Substitutions in a nanobody against a bacterial coiled coil protein

The starting design is a 113-residue nanobody (VHH), modelled with all three CDRs lying against helices of a bacterial coiled coil domain-containing protein.

Target sequence: MDKRTEFVEKLSAQMVEWDVQIEQLRDKAEASSAEEKFDYAQTIDALQLKRDQAAKKLQGIAMASEDEWKDMKDGAEQIWSEVKTFFRETIVKTQ

Starting nanobody: EVQLVESGGGVVQPGGSLRLSCVASRIDFRLLIMAWYRQTPGNQRDWLATIIGRDITNYADSVKGRFTVSRDNAKNTVYLQMNSLRPEDTALYYCRDLIRLYWGQGTLVTVSS

Backbone model:
């Protein structure tokens, strides 16, 4: 498997994990009080915004040429790191 | 070796609808980032829509609001629902795996009275 495919597959797997985490929060919100539901909804909206930001970058890299994707790699790694940290910190706060 | 197989093309009248399907030839092939394109003779393939992961979608302006991409992971299938079809939507439609850059063989959609 070439370097580009490995990179795109790695980013994709992480995004799938973020989707699972969002769905777990939706399940918790469904079982919570009305006051808690409001807080969960705001948290879920914030997580979805970060996920969508990452998804836009992922699509750009996946559609890029061989020369273009290499130039995008560092920026993508920075975005993935930032989103991963945001998810981790946000999920901890809801527990 | 993996092949993507599109189906569901055909002839419809303007204003009609079609649903295209794209399935991988191997059930163990994961369809994480899939896109739909179309091509008219003499032109490059135009991107139409992408689905990433569970439900993250993006659309070209020319089809936004009329086309919907979706997936059924149990069937390892990605769909393109095309509504309000116009004669300019006549094209050969392809799905593409954006991770490994595989193309399907295409399915023909003709929109004419």

Every structure and binding outcome here is computed, and nothing has been measured. Numbering runs sequentially along each chain and follows no antibody scheme.

CDR1 sets Leu32 and Ile33 against target Ser12, with Ile33 also reaching target Leu58. CDR2 meets target Asp19, Glu23, Arg51, Ala55 and Gln59, while framework Trp47 rests on target Met63. CDR3, from Leu98 to Leu101, covers target Arg4, Val8, Glu9, Ala62 and Met63. Each design is made from and compared with the template, meaning the best design so far.

1. Nanobody Leu101 to Phe sharply reduces predicted binding. The leucine lies against target Arg4, whereas the variant cannot be placed reliably on the target. The ring may fit this spot poorly.

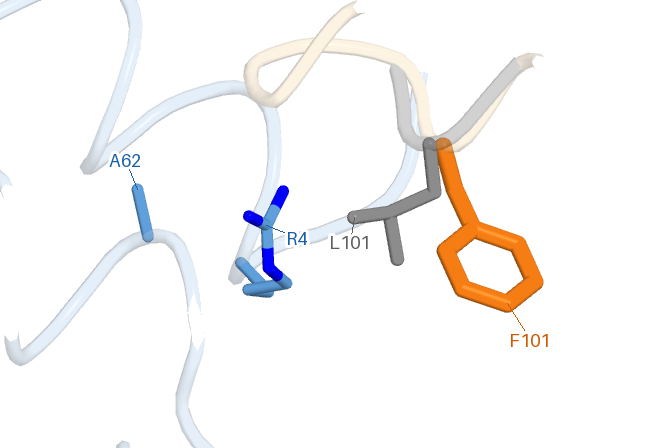
Leu101 to Phe overlaid on the template's pose near target Arg4 and Ala62, with the old side chain gray, the new one orange and target residues blue. These views use one predicted model apiece and draw its polar contacts as dashes; the text goes by what most predictions agree on, which may be fewer bonds.

2. With Asn58 to Thr and Arg100 to Glu, the design comes out far behind in the prediction. Asn58 only grazes target Gln59, but Arg100 forms a salt bridge with target Glu9. No dependable complex emerges, and the charge reversal is the likelier cause.

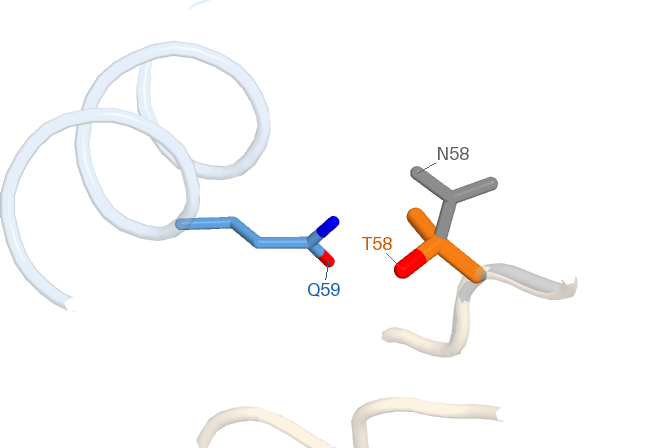
Asn58 to Thr overlaid on the template's pose, beside target Gln59.

3. Ile33 to Phe with Leu101 to His is far inferior by the score. Both replace aliphatic side chains with rings, one at target Ser12 and Leu58, the other at target Arg4. Crowding is plausible, but the docking is too uncertain to blame either substitution.

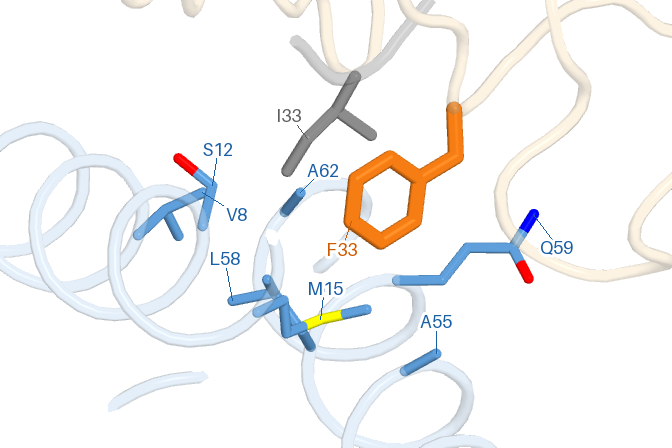
Ile33 to Phe among target residues including Ser12, Met15 and Leu58.

4. Ile52 to Phe and Arg54 to His together bring computed binding down. In the template, Ile52 touches target Ala55 and Gln59, while Arg54 lies along target Glu23 and makes a backbone hydrogen bond to target Asp19. The variant's position is unclear, so we cannot tell which contacts survive.

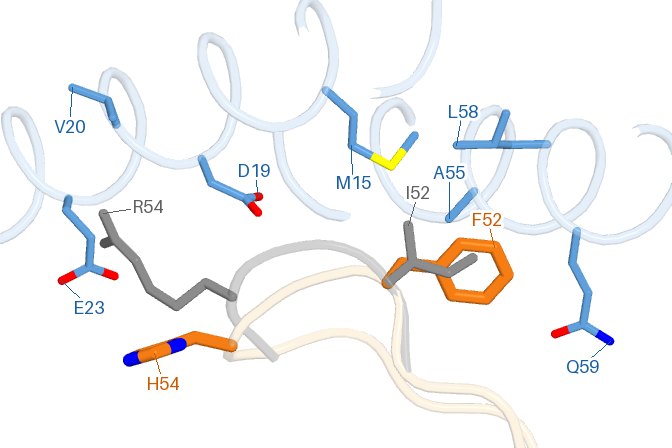
Ile52 to Phe and Arg54 to His overlaid on the template's pose, near target Asp19, Glu23, Ala55 and Gln59.

5. Ile56 to Val with Leu98 to Phe is predicted to be harmful. Ile56 sits against target Arg51 and Ala55. Leu98 nestles against target Ala62 and Met63 and hydrogen bonds through its backbone to target Arg4. Lost packing at 56 or excess bulk at 98 could be responsible, but there is no trustworthy model to decide.

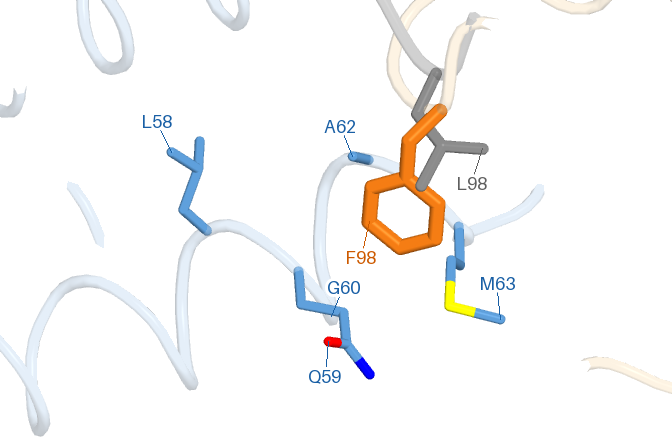
Leu98 to Phe overlaid on the template's pose, near target Leu58, Ala62 and Met63.

6. Arg100 to Glu, now alone, greatly reduces predicted binding. An acid replaces the partner of target Glu9, presumably turning attraction into repulsion, and the nanobody finds no convincing placement. This substitution would be enough to account for design 2.

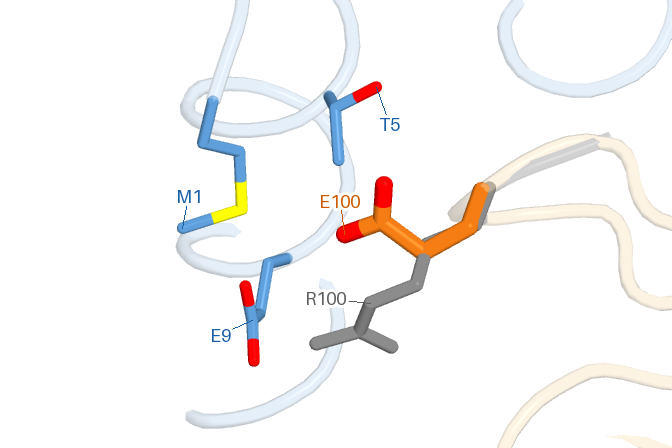
Arg100 to Glu overlaid on the template's pose, with target Met1, Thr5 and Glu9.

7. With Leu32 to Tyr and Ile99 to Val, computed binding goes up strongly, and this design becomes the template. Where leucine touches only target Ser12, tyrosine also spreads over target Met15 and Val16. Val99 keeps the backbone hydrogen bond to target Arg4 and the packing against target Val8 and Glu9, while Arg54 loses its backbone bond to target Asp19. The ring's wider hydrophobic coverage is the likely benefit, although neither substitution is tested alone.

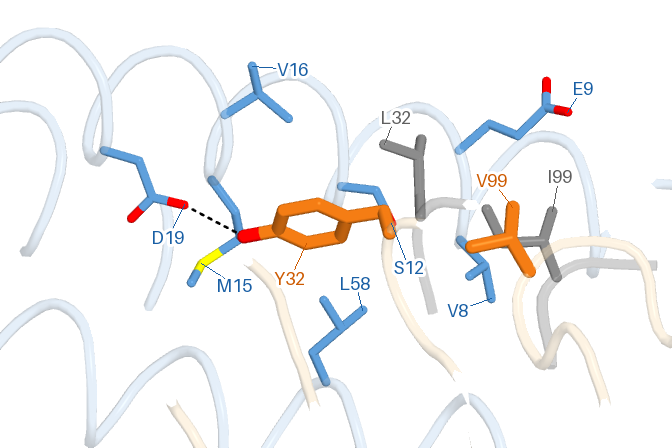
Leu32 to Tyr and Ile99 to Val, with target Val8, Glu9, Ser12, Met15 and Val16.

8. Asn58 to Arg plus Leu98 to Phe falls far behind in the prediction. In this template, Asn58 hydrogen bonds to target Gln59, and Leu98 still meets target Arg4, Ala62 and Met63. The variant docks differently: Arg58 touches target Ala13, and Phe98 lies on target Met15 and Val16 with a backbone hydrogen bond to target Arg51. The original arrangement may have no room for one or both larger side chains.

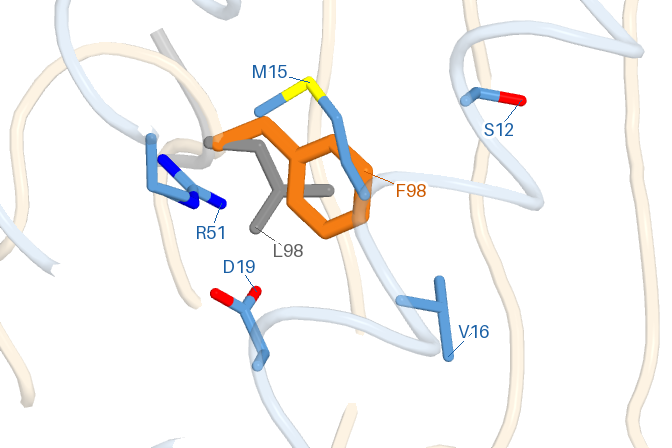
Leu98 to Phe near target Met15, Val16 and Arg51, with the template superposed on the variant's pose.

9. Tyr32 to Val and Val99 to Leu are together predicted to be very harmful. Valine is probably too short to span target Ser12, Met15 and Val16 as tyrosine does, and leucine may sit awkwardly at target Val8 and Glu9. The modelled complex is too doubtful to confirm either idea.

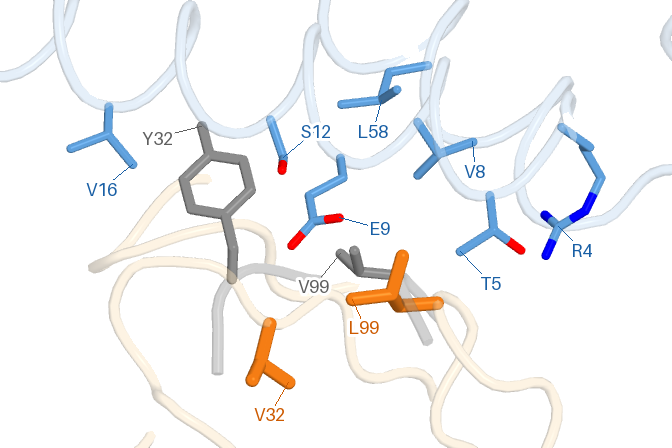
Tyr32 to Val and Val99 to Leu, with target Arg4, Val8, Glu9, Ser12 and Val16.

10. After Arg54 to Leu, computed binding drops steeply. The template's arginine forms a salt bridge with target Glu23, while leucine makes no lasting contact. This acidic patch appears to favor a long, positively charged partner.

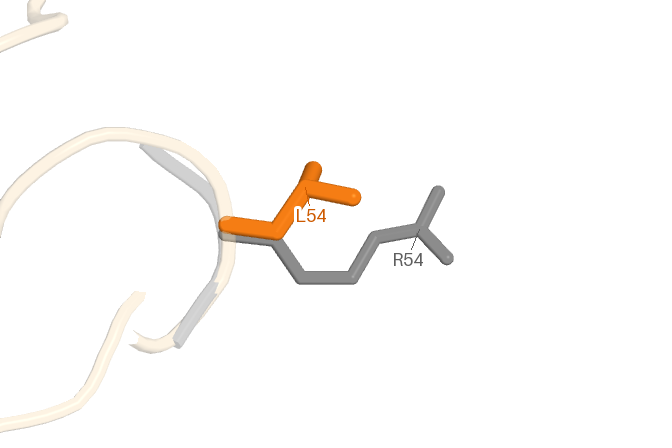
Arg54 to Leu, with the template superposed on the variant's pose and no target residue close enough to draw.

11. Asp55 to Tyr with Leu98 to Ile is markedly inferior by the score. Tyrosine cannot reproduce the salt bridge from Asp55 to target Arg51, and isoleucine changes the shape presented to target Ala62 and Met63. Either could matter, and the variant gives no credible docking to inspect.

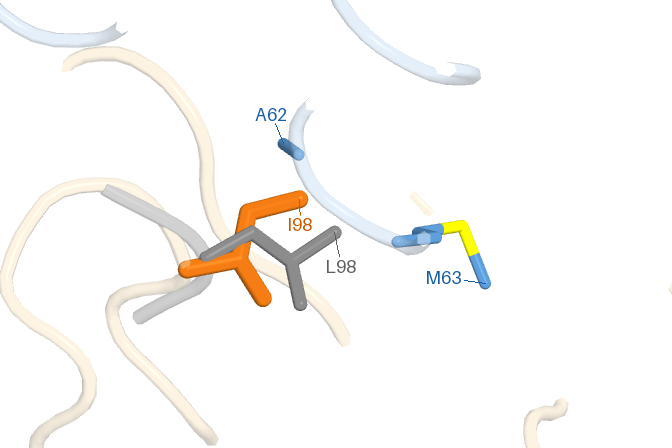
Leu98 to Ile beside target Ala62 and Met63.

12. Asp28 to Thr improves predicted binding and is carried forward in the template. Neither residue has a persistent target contact. Elsewhere, Arg30 gains packing against target Val16 and Tyr32 against target Leu58, while Ile52 lets go of target Gln59. The effect looks indirect, perhaps through a change in how CDR1 settles.

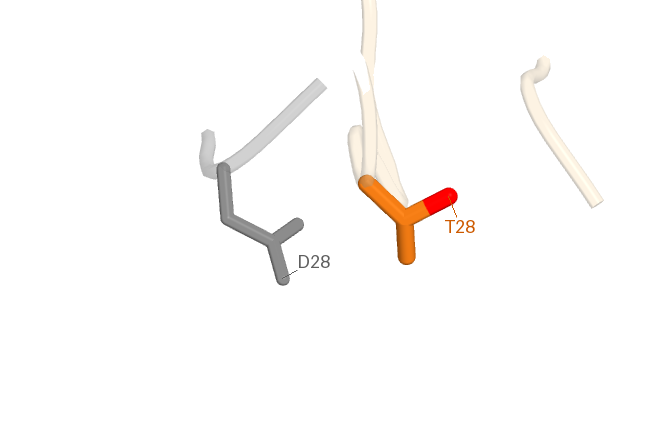
Asp28 to Thr, with the template superposed on the variant's pose and no target residue within drawing range.

13. Leu101 to Tyr puts the design far behind in the prediction. Tyrosine keeps the packing against target Arg4, adds a hydrogen bond to it, and both touches target Ala62 and bonds to its backbone. However, Leu98 loses its backbone hydrogen bond to target Arg4. The added contacts may come at the price of unseating CDR3.

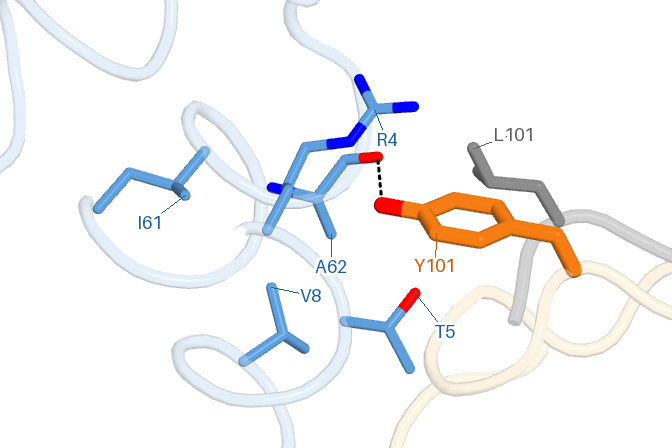
Leu101 to Tyr among target Arg4, Thr5, Val8, Ile61 and Ala62.

14. With Leu101 to Ile, predicted binding is reduced. Isoleucine still lies against target Arg4, and Leu98 even regains contact with target Ala62, so the contacts do not explain the result.

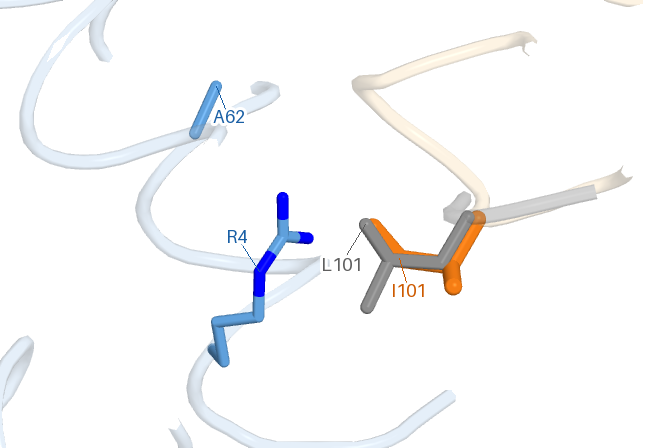
Leu101 to Ile beside target Arg4 and Ala62.

15. Thr50 to Ser leaves predicted binding essentially unchanged, and the template keeps threonine. Serine preserves the hydrogen bond to target Gln59 but gives up the packing against it, suggesting that the methyl group contributes little.

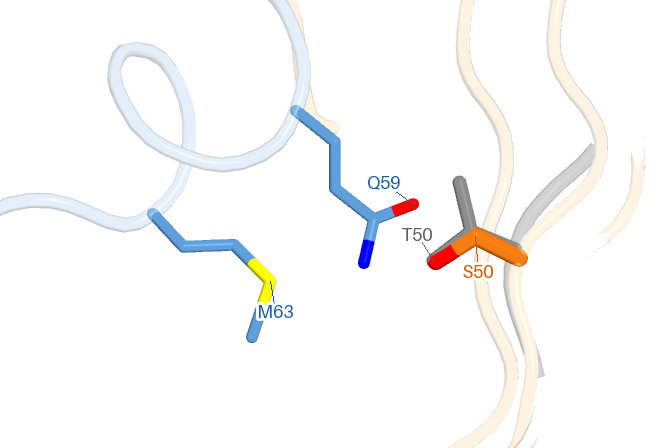
Thr50 to Ser with target Gln59 and Met63.

16. Tyr32 to Leu with Ile33 to Val sends computed binding far down. The template's tyrosine covers target Ser12, Met15, Val16 and Leu58 and hydrogen bonds to target Asp19; leucine retains only the serine contact. Val33 still reaches target Leu58. Arg30 leaves target Val16, and new contacts from Ile52 to target Gln59 and Leu98 to target Ala62 do not compensate. Taken with designs 7 and 9, this points to the tyrosine without isolating it.

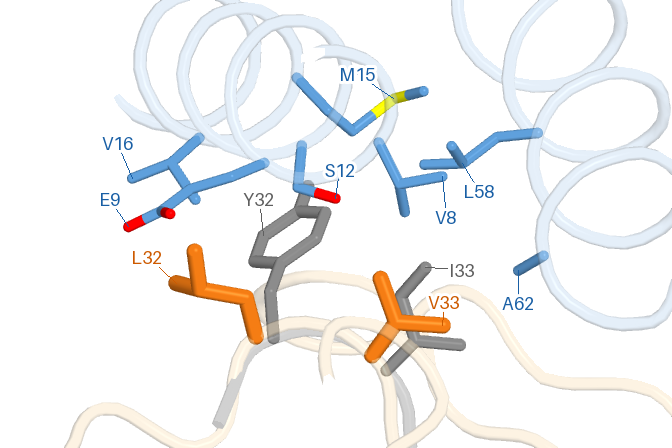
Tyr32 to Leu and Ile33 to Val, with target Ser12, Met15, Val16 and Leu58.

17. Thr50 to Ile with Leu98 to Gly is predicted to be severely harmful. Ile50 touches target Gln59 but has no hydroxyl to bond with it. Gly98 loses the packing against target Met63 and the backbone bond to target Arg4, and merely brushes the surface. Either substitution could outweigh the new contacts from Ile33 to target Ala62 and Ile52 to target Gln59.

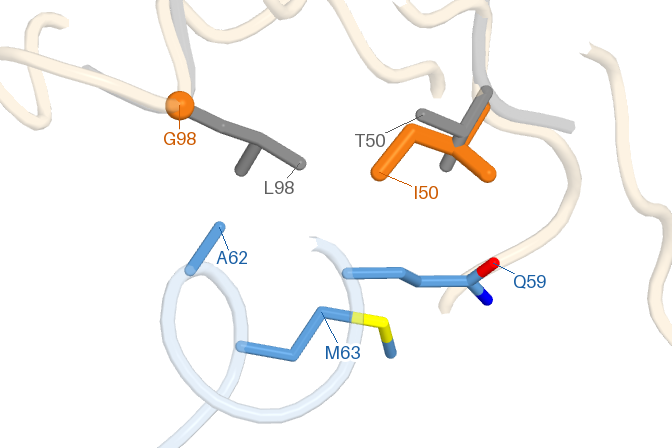
Thr50 to Ile and Leu98 to Gly, with target Gln59, Ala62 and Met63.

The best overall is design 12, which carries Asp28 to Thr, Leu32 to Tyr and Ile99 to Val. It is far superior to the start by the score, and its interface is predicted with confidence.

Final nanobody: EVQLVESGGGVVQPGGSLRLSCVASRITFRLYIMAWYRQTPGNQRDWLATIIGRDITNYADSVKGRFTVSRDNAKNTVYLQMNSLRPEDTALYYCRDLVRLYWGQGTLVTVSS

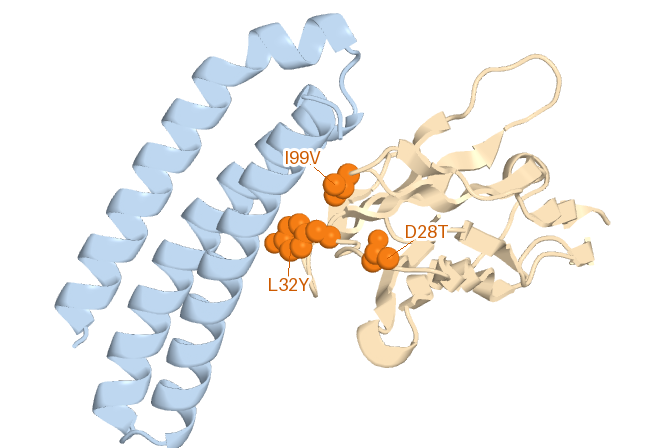
The whole final complex, with the target pale blue, the nanobody pale orange and side chains that differ from the start as orange spheres.

Against this target, the predictions favor a hydrophobic center flanked by complementary charges. The leading designs place tyrosine at nanobody position 32, across target Ser12, Met15 and Val16. Around it, Arg100 pairs with target Glu9, Arg54 with target Glu23, and Asp55 with target Arg51. Single substitutions support both arginines, while the case for Asp55 is less direct. Position 50 accepts either small hydroxyl side chain for bonding to target Gln59, and threonine is preferred to aspartate at 28, just outside the interface.

In CDR3, the predictions favor aliphatic side chains of modest size: Leu98 on target Met63, Val99 on target Val8, and Leu101 along target Arg4, with the backbones of 98 and 99 bonded to that arginine. They disfavor removing or reversing the paired charges and replacing Leu101, especially with an aromatic ring. Shrinking Tyr32 or altering Leu98 also looks best avoided, though that evidence comes only from paired substitutions.